The target is a Trm112 family protein from Candidatus Marsarchaeota group 2.

Target sequence: MKQWLMDILQCPICRNDKLSLRTIEVNGEEIMWGVILCDACKRWFPIINSIPHMLPDEFRKNEDKEFAERVSKLLKGITLELRPPRYKISDDIR

Starting minibinder: GKLIRPMPVGPGDEPAFRLREARVTDEKIRDLIDLTRKVIRRVKSPEAKRIAEENLEYLERQL

This is the structural model for those sequences.
Amino acid sequence: MKQWLMDILQCPICRNDKLSLRTIEVNGEEIMWGVILCDACKRWFPIINSIPHMLPDEFRKNEDKEFAERVSKLLKGITLELRPPRYKISDDIR
Amino acid sequence: GKLIRPMPVGPGDEPAFRLREARVTDEKIRDLIDLTRKVIRRVKSPEAKRIAEENLEYLERQL
């Protein structure tokens, strides 16, 4: 997906369009993998092989565990939780 | 730009996402076509594939 798609994606939980993006790998303008964050319900959604996977909670997959572990090592200051799939932003602070 | 209707990609297993109604340029429509073709190659369920193919046909008609 390209970054402009963030302007029209909707959170599948709350239908909110206030989404944030953390990129992990890009190829030119193509975001190959990264994390989409919903500012309202605090859900996270992976981008895998340039495709957003914005699933409702009941359809989330076991592969989320491996994705969340890799993201925690690669993206500082973000923790991805699994049940429910929420994120926390930590300041590197006291 | 051209008004594009809300476009769900499929309940079922994967991938899933939803696009709001938006006015987009032809270049962005081509980007959506490319993304939709990627989805068609990846989805496993017949229902998800049918939805993605309908979305592709719709997007192609907008050009």

Nothing here was tested at the bench: every structure and every effect on binding is a model's prediction.

The predicted change in binding for R18Y+R20K was essentially nil. Tyrosine at strand position 18 kept the backbone hydrogen bond to target Q10 and removed a positive charge near target R15. In the next loop, K20 gave up arginine's hydrogen bond to the target's D7 backbone but formed a salt bridge with its D17. These gains and losses may have cancelled, and the starting design remained the baseline.

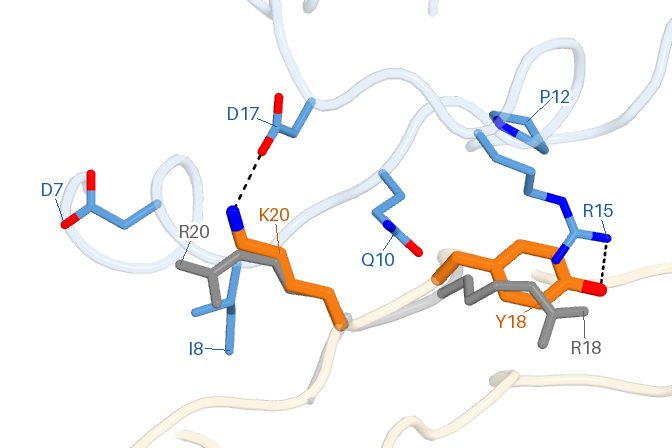
R18Y+R20K near target D7, Q10, R15 and D17, with old side chains in gray, new ones in orange and target residues in blue. In every panel, a dashed line is a polar contact in that particular model; the text follows the consensus of the predictions, so the two can differ.

The predicted effect of R20N+L32R was much weaker binding. R20 had hydrogen-bonded to the target backbone at D7 and I8, while L32, in the first helix, lay against target W4. The variant could not be placed reliably, so its contacts are unknown. Shortening the arginine and putting a charge into a hydrophobic contact are both plausible costs.

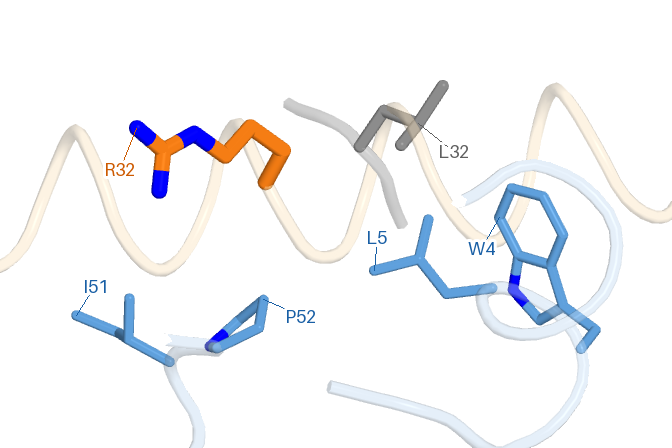
L32R laid onto the earlier design's pose, near target W4, L5, I51 and P52.

For K28R+T36I+V43E, the model expected binding to hold. Arginine leaned on target W4 as lysine had, and neither position 36 nor 43 made steady contact before or after. The binder's E14 picked up target F59 while a few contacts elsewhere slipped, with no net benefit.

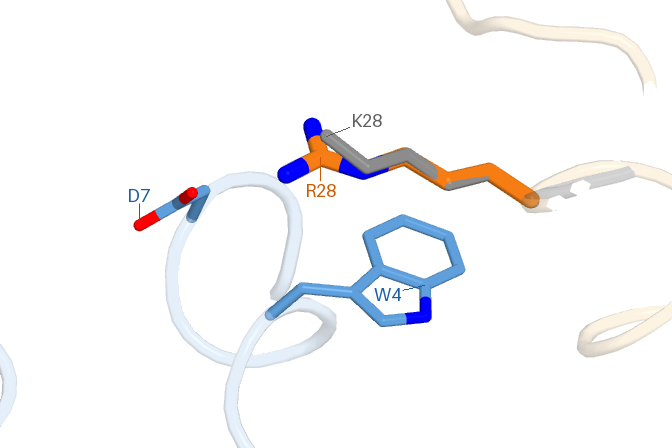
K28R beside target W4 and D7.

Set against the baseline, L19T+R42Q was predicted to be a far weaker binder. L19 had reached from the strand into the target's hydrophobic L5, I8 and L9, and R42 had rested on target N49 and I51. No dependable pose emerged. Small, polar threonine seems a poor substitute in that greasy patch, though R42Q may share the blame.

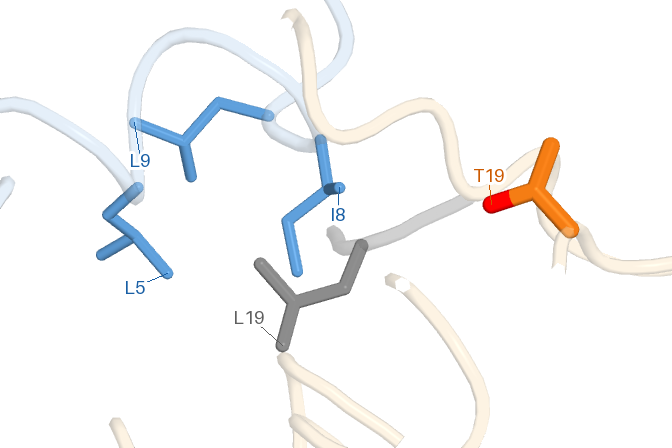
L19T laid onto the earlier design's pose, near target L5, I8 and L9.

Following D13E+E14D+V39A, the target was expected to be bound far worse. The two acidic loop residues had only grazed target K61, and V39 in the first helix had touched target I51. Alanine offers less hydrophobic surface, but the variant's placement was uncertain, and these modest contacts do not explain so large a drop.

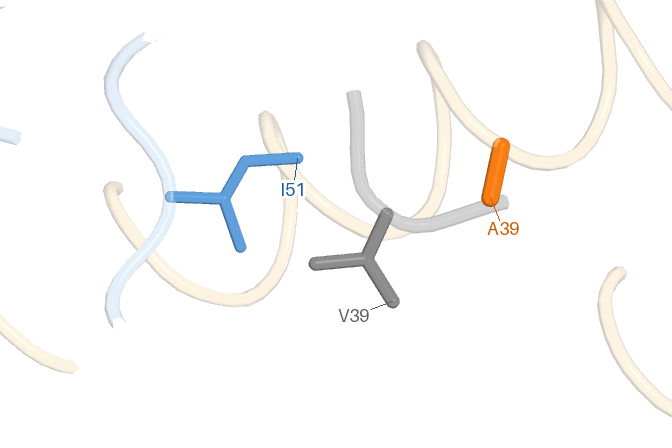
V39A laid onto the earlier design's pose, near target I51.

F17H+R18F+L32F was a large predicted setback. On the strand, F17 had nestled among target L9, P52 and M54, whereas the more polar histidine reached only P52. F18 preserved the backbone bond to target Q10, and F32 added target L5 to its W4 contact. The lost hydrophobic packing at 17 is a reasonable suspect, although the bulkier ring at 32 could also have hurt.

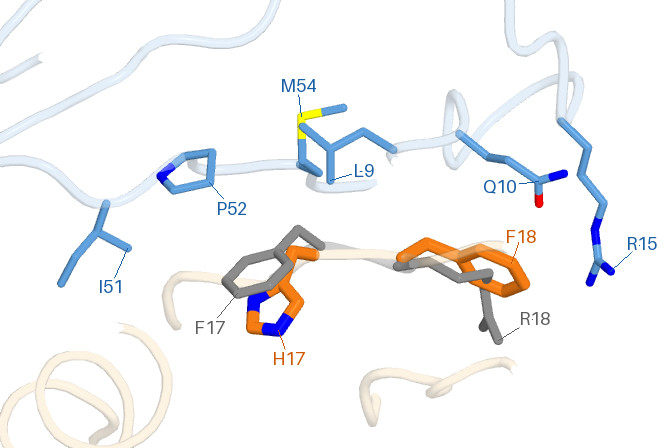
F17H+R18F among target L9, Q10, R15, P52 and M54.

The computed change in binding for K28Q+R42H+E53R was an increase. Q28 stayed on target W4, H42 kept target I51 but let go of N49, and position 53 in the second helix still had no steady contact. The binder's V24 gained W4, while its V39 lost I51. Nothing here singles out a cause, and all three mutations entered the new baseline.

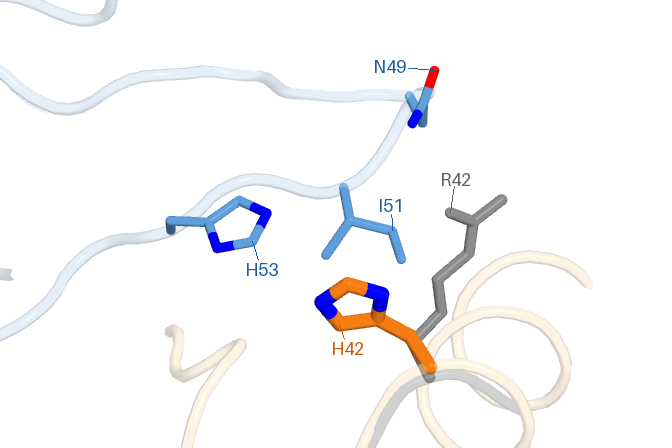
R42H near target N49, I51 and H53.

G12I+E14G left predicted binding neither stronger nor weaker. Isoleucine turned a glancing loop contact into packing against target P56 and F59, and the binder's D13 also reached F59. Position 14 stayed marginal. Meanwhile, the binder's L19 lost target L5, which may have offset the extra contact at the edge.

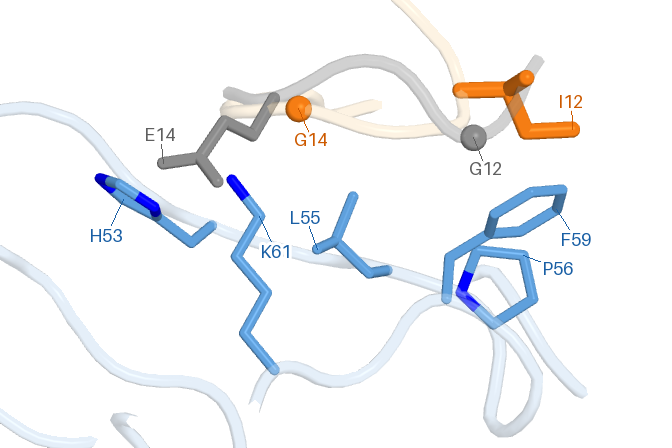
G12I+E14G near target L55, P56, F59 and K61.

With A16V+D26P, the model expected binding to stay level. Loop residue 16 hydrogen-bonded to target M54 through its backbone, which valine could do as well as alanine. Position 26 in the first helix made no steady contact as either residue.

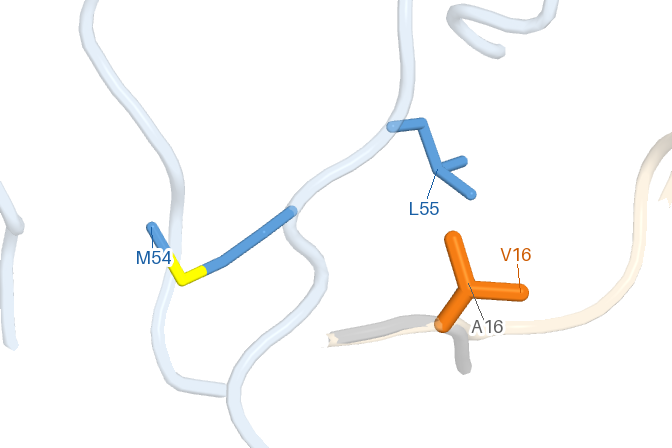
A16V beside target M54 and L55.

The Q28H+K38R variant came out as about the baseline's equal in predicted binding. Histidine took over the contact with target W4, and the binder's V24 lost its own. In the first helix, R38 reproduced lysine's salt bridge to target E30, hydrogen bond to S50 and packing against I51. Either long, positive side chain appears to suit that spot.

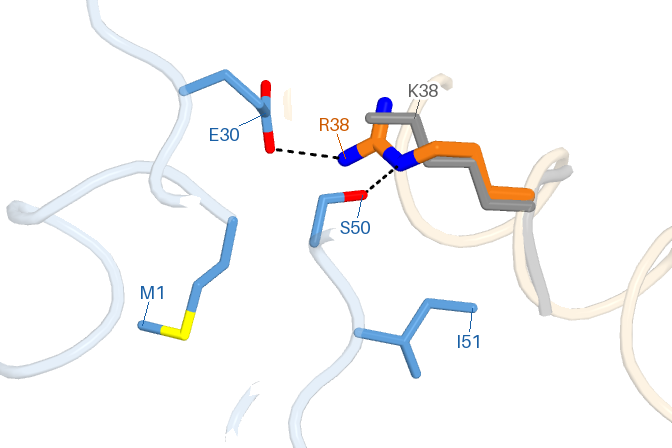
K38R near target E30, S50 and I51.

After P8Q+A16G, the target was predicted to be bound better. Strand position 8 had no steady contact either way, G16 kept the backbone bond to target M54, and the binder's D13 gained target F59. Replacing proline and introducing glycine may have let the intervening loop settle differently, but neither was tested alone. Both mutations were carried into the baseline.

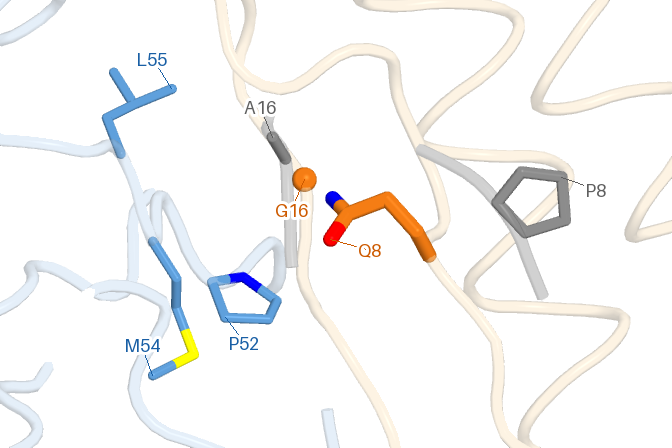
P8Q+A16G with target P52, M54 and L55.

Introduced into this binder, Q28M+L35F was a major setback for predicted binding. M28 still met target W4. Further along the helix, L35 had fitted against target I51 and P52; phenylalanine kept P52 and reached M1 and L5 but lost I51. The binder's K38 also lost its hold on target S50 and I51, suggesting that the larger ring disturbed how the helix sat.

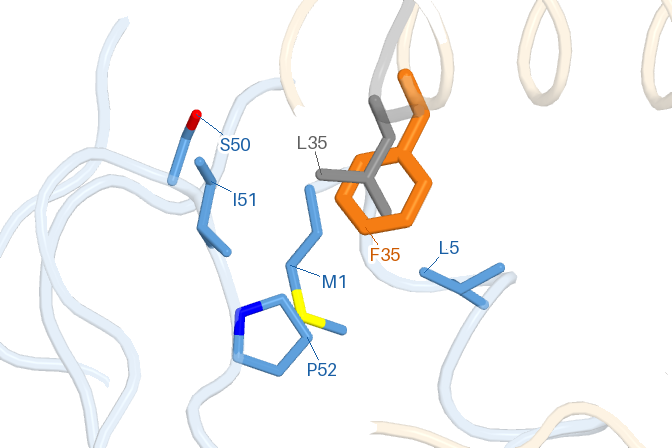
L35F among target M1, L5, I51 and P52.

For G12E+K38W, the computed change in binding was a decrease. E12 made contact with target F59 from the loop. Tryptophan at 38 still touched target I51, but the salt bridge to E30 and the hydrogen bond to S50 disappeared, as did the packing of binder L35. An uncharged ring cannot pair with glutamate as lysine does, which probably contributed.

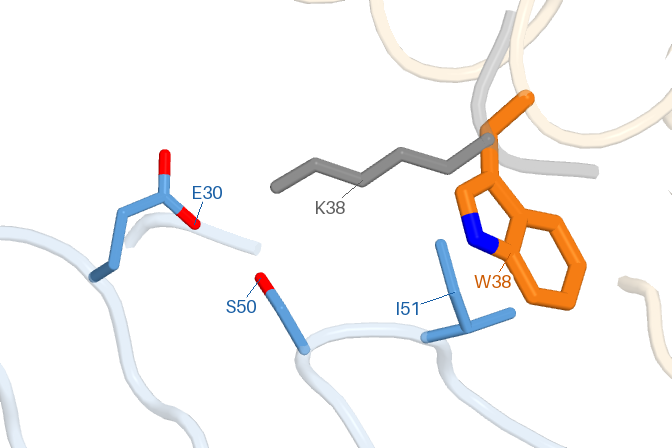
K38W near target E30, S50 and I51.

L32F+K38Y was predicted to make binding much weaker. F32 stayed on target W4. Y38 kept target I51 and found a hydrogen bond to the N49 backbone, but gave up E30 and S50, and binder L35 lost target P52. Both aromatics at 38 had now fared poorly, as had both variants containing L32F, so either mutation could be responsible.

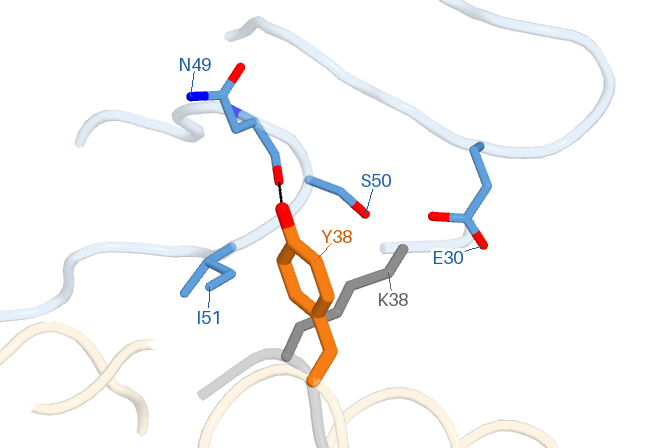
K38Y near target E30, N49, S50 and I51.

For E14R+L19M, the model expected binding to fall. Reversing the charge at 14 left its faint contact with target L55 unchanged. Methionine at 19 reached only target I8, where leucine had also covered L5 and L9. This suggests that the patch rewards leucine's branched shape as well as its hydrophobicity.

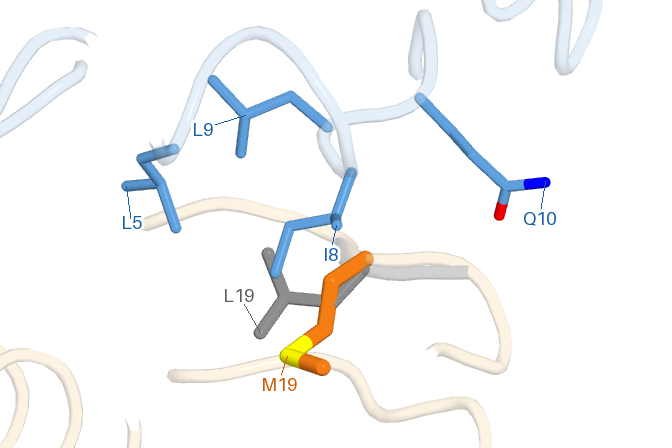
L19M beside target L5, I8 and L9.

Compared with the baseline, P15W+A22V was predicted to be a much weaker binder. Proline in the loop had sat against target H53, but tryptophan merely brushed H53 and L55. V22 kept alanine's contact with target I8, and a new hydrogen bond from binder E14 to target K61 did not rescue the variant. Proline's rigidity may have helped shape the loop, though valine could also have crowded its site.

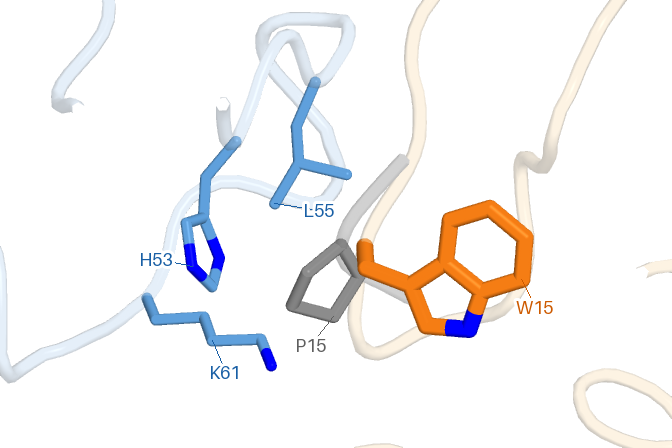
P15W near target H53, L55 and K61.

Following E14M+F17L+L19A, predicted binding was far worse. M14 hardly touched the target, and A19 retained only target I8, losing L5 and L9. L17 kept phenylalanine's partners, added target Q10 and took over the backbone bond to M54 from binder G16. Binder P11 gained target I51 and H53 as D13 and P15 lost their contacts. The loop appears to have shifted, and its new contacts did not make up for what was lost.

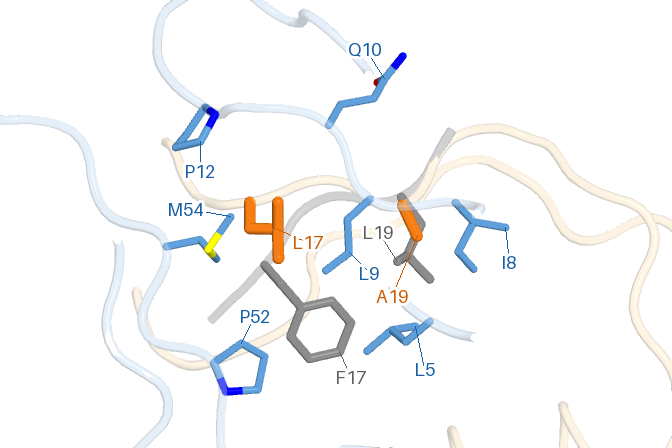
F17L+L19A among target L5, I8, L9, P52 and M54.

E14A+R20S was a setback for predicted binding. A14 remained at the fringe of target L55. In the baseline, R20 had spanned the target's D7 backbone, I8, Q10 and D17, forming a salt bridge with the last. Serine hydrogen-bonded to the I8 backbone and touched Q10, but lost D7 and D17, presumably for lack of length and charge.

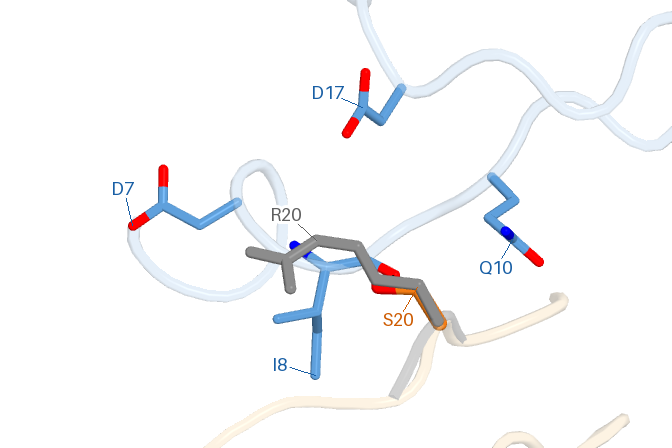
R20S near target D7, I8, Q10 and D17.

The best design overall carried P8Q+A16G+K28Q+R42H+E53R. It was predicted to bind far better than the starting design, with a confidently modelled interface.

Final sequence: GKLIRPMQVGPGDEPGFRLREARVTDEQIRDLIDLTRKVIRHVKSPEAKRIARENLEYLERQL

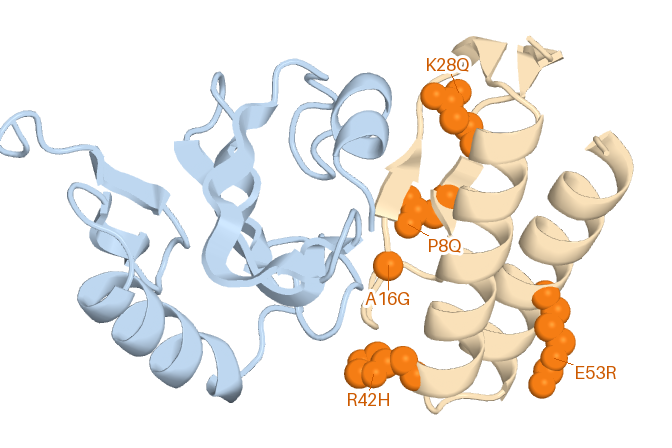
The final complex, with the target in pale blue, the binder in pale orange and side chains that differ from the start as orange spheres.

For this target, the predictions favor a binder whose strand and flanking loops make backbone hydrogen bonds from positions 16, 18 and 20 to target M54, Q10 and I8. Between these, they favor hydrophobic side chains that fit closely: F17 against target L9, P52 and M54, and L19 against target L5, I8 and L9. Along the first helix, binder L32 and D31 hold target W4, with D31 also pairing with target K2, while binder L35 covers target I51 and P52. Long, positive side chains suit position 20, near target D17, and position 38, near target E30; lysine and arginine both served at each.

Positions 16, 18 and 28 tolerated several residues, and extra loop contact with target F59 did not reliably help. The predictions argue against replacing F17 or L19, shortening R20, or putting aromatic rings at 15, 32, 35 or 38. Because every variant combined mutations, these cautions are inferences, best supported at 19, 20, 32 and 38, where the pattern recurred.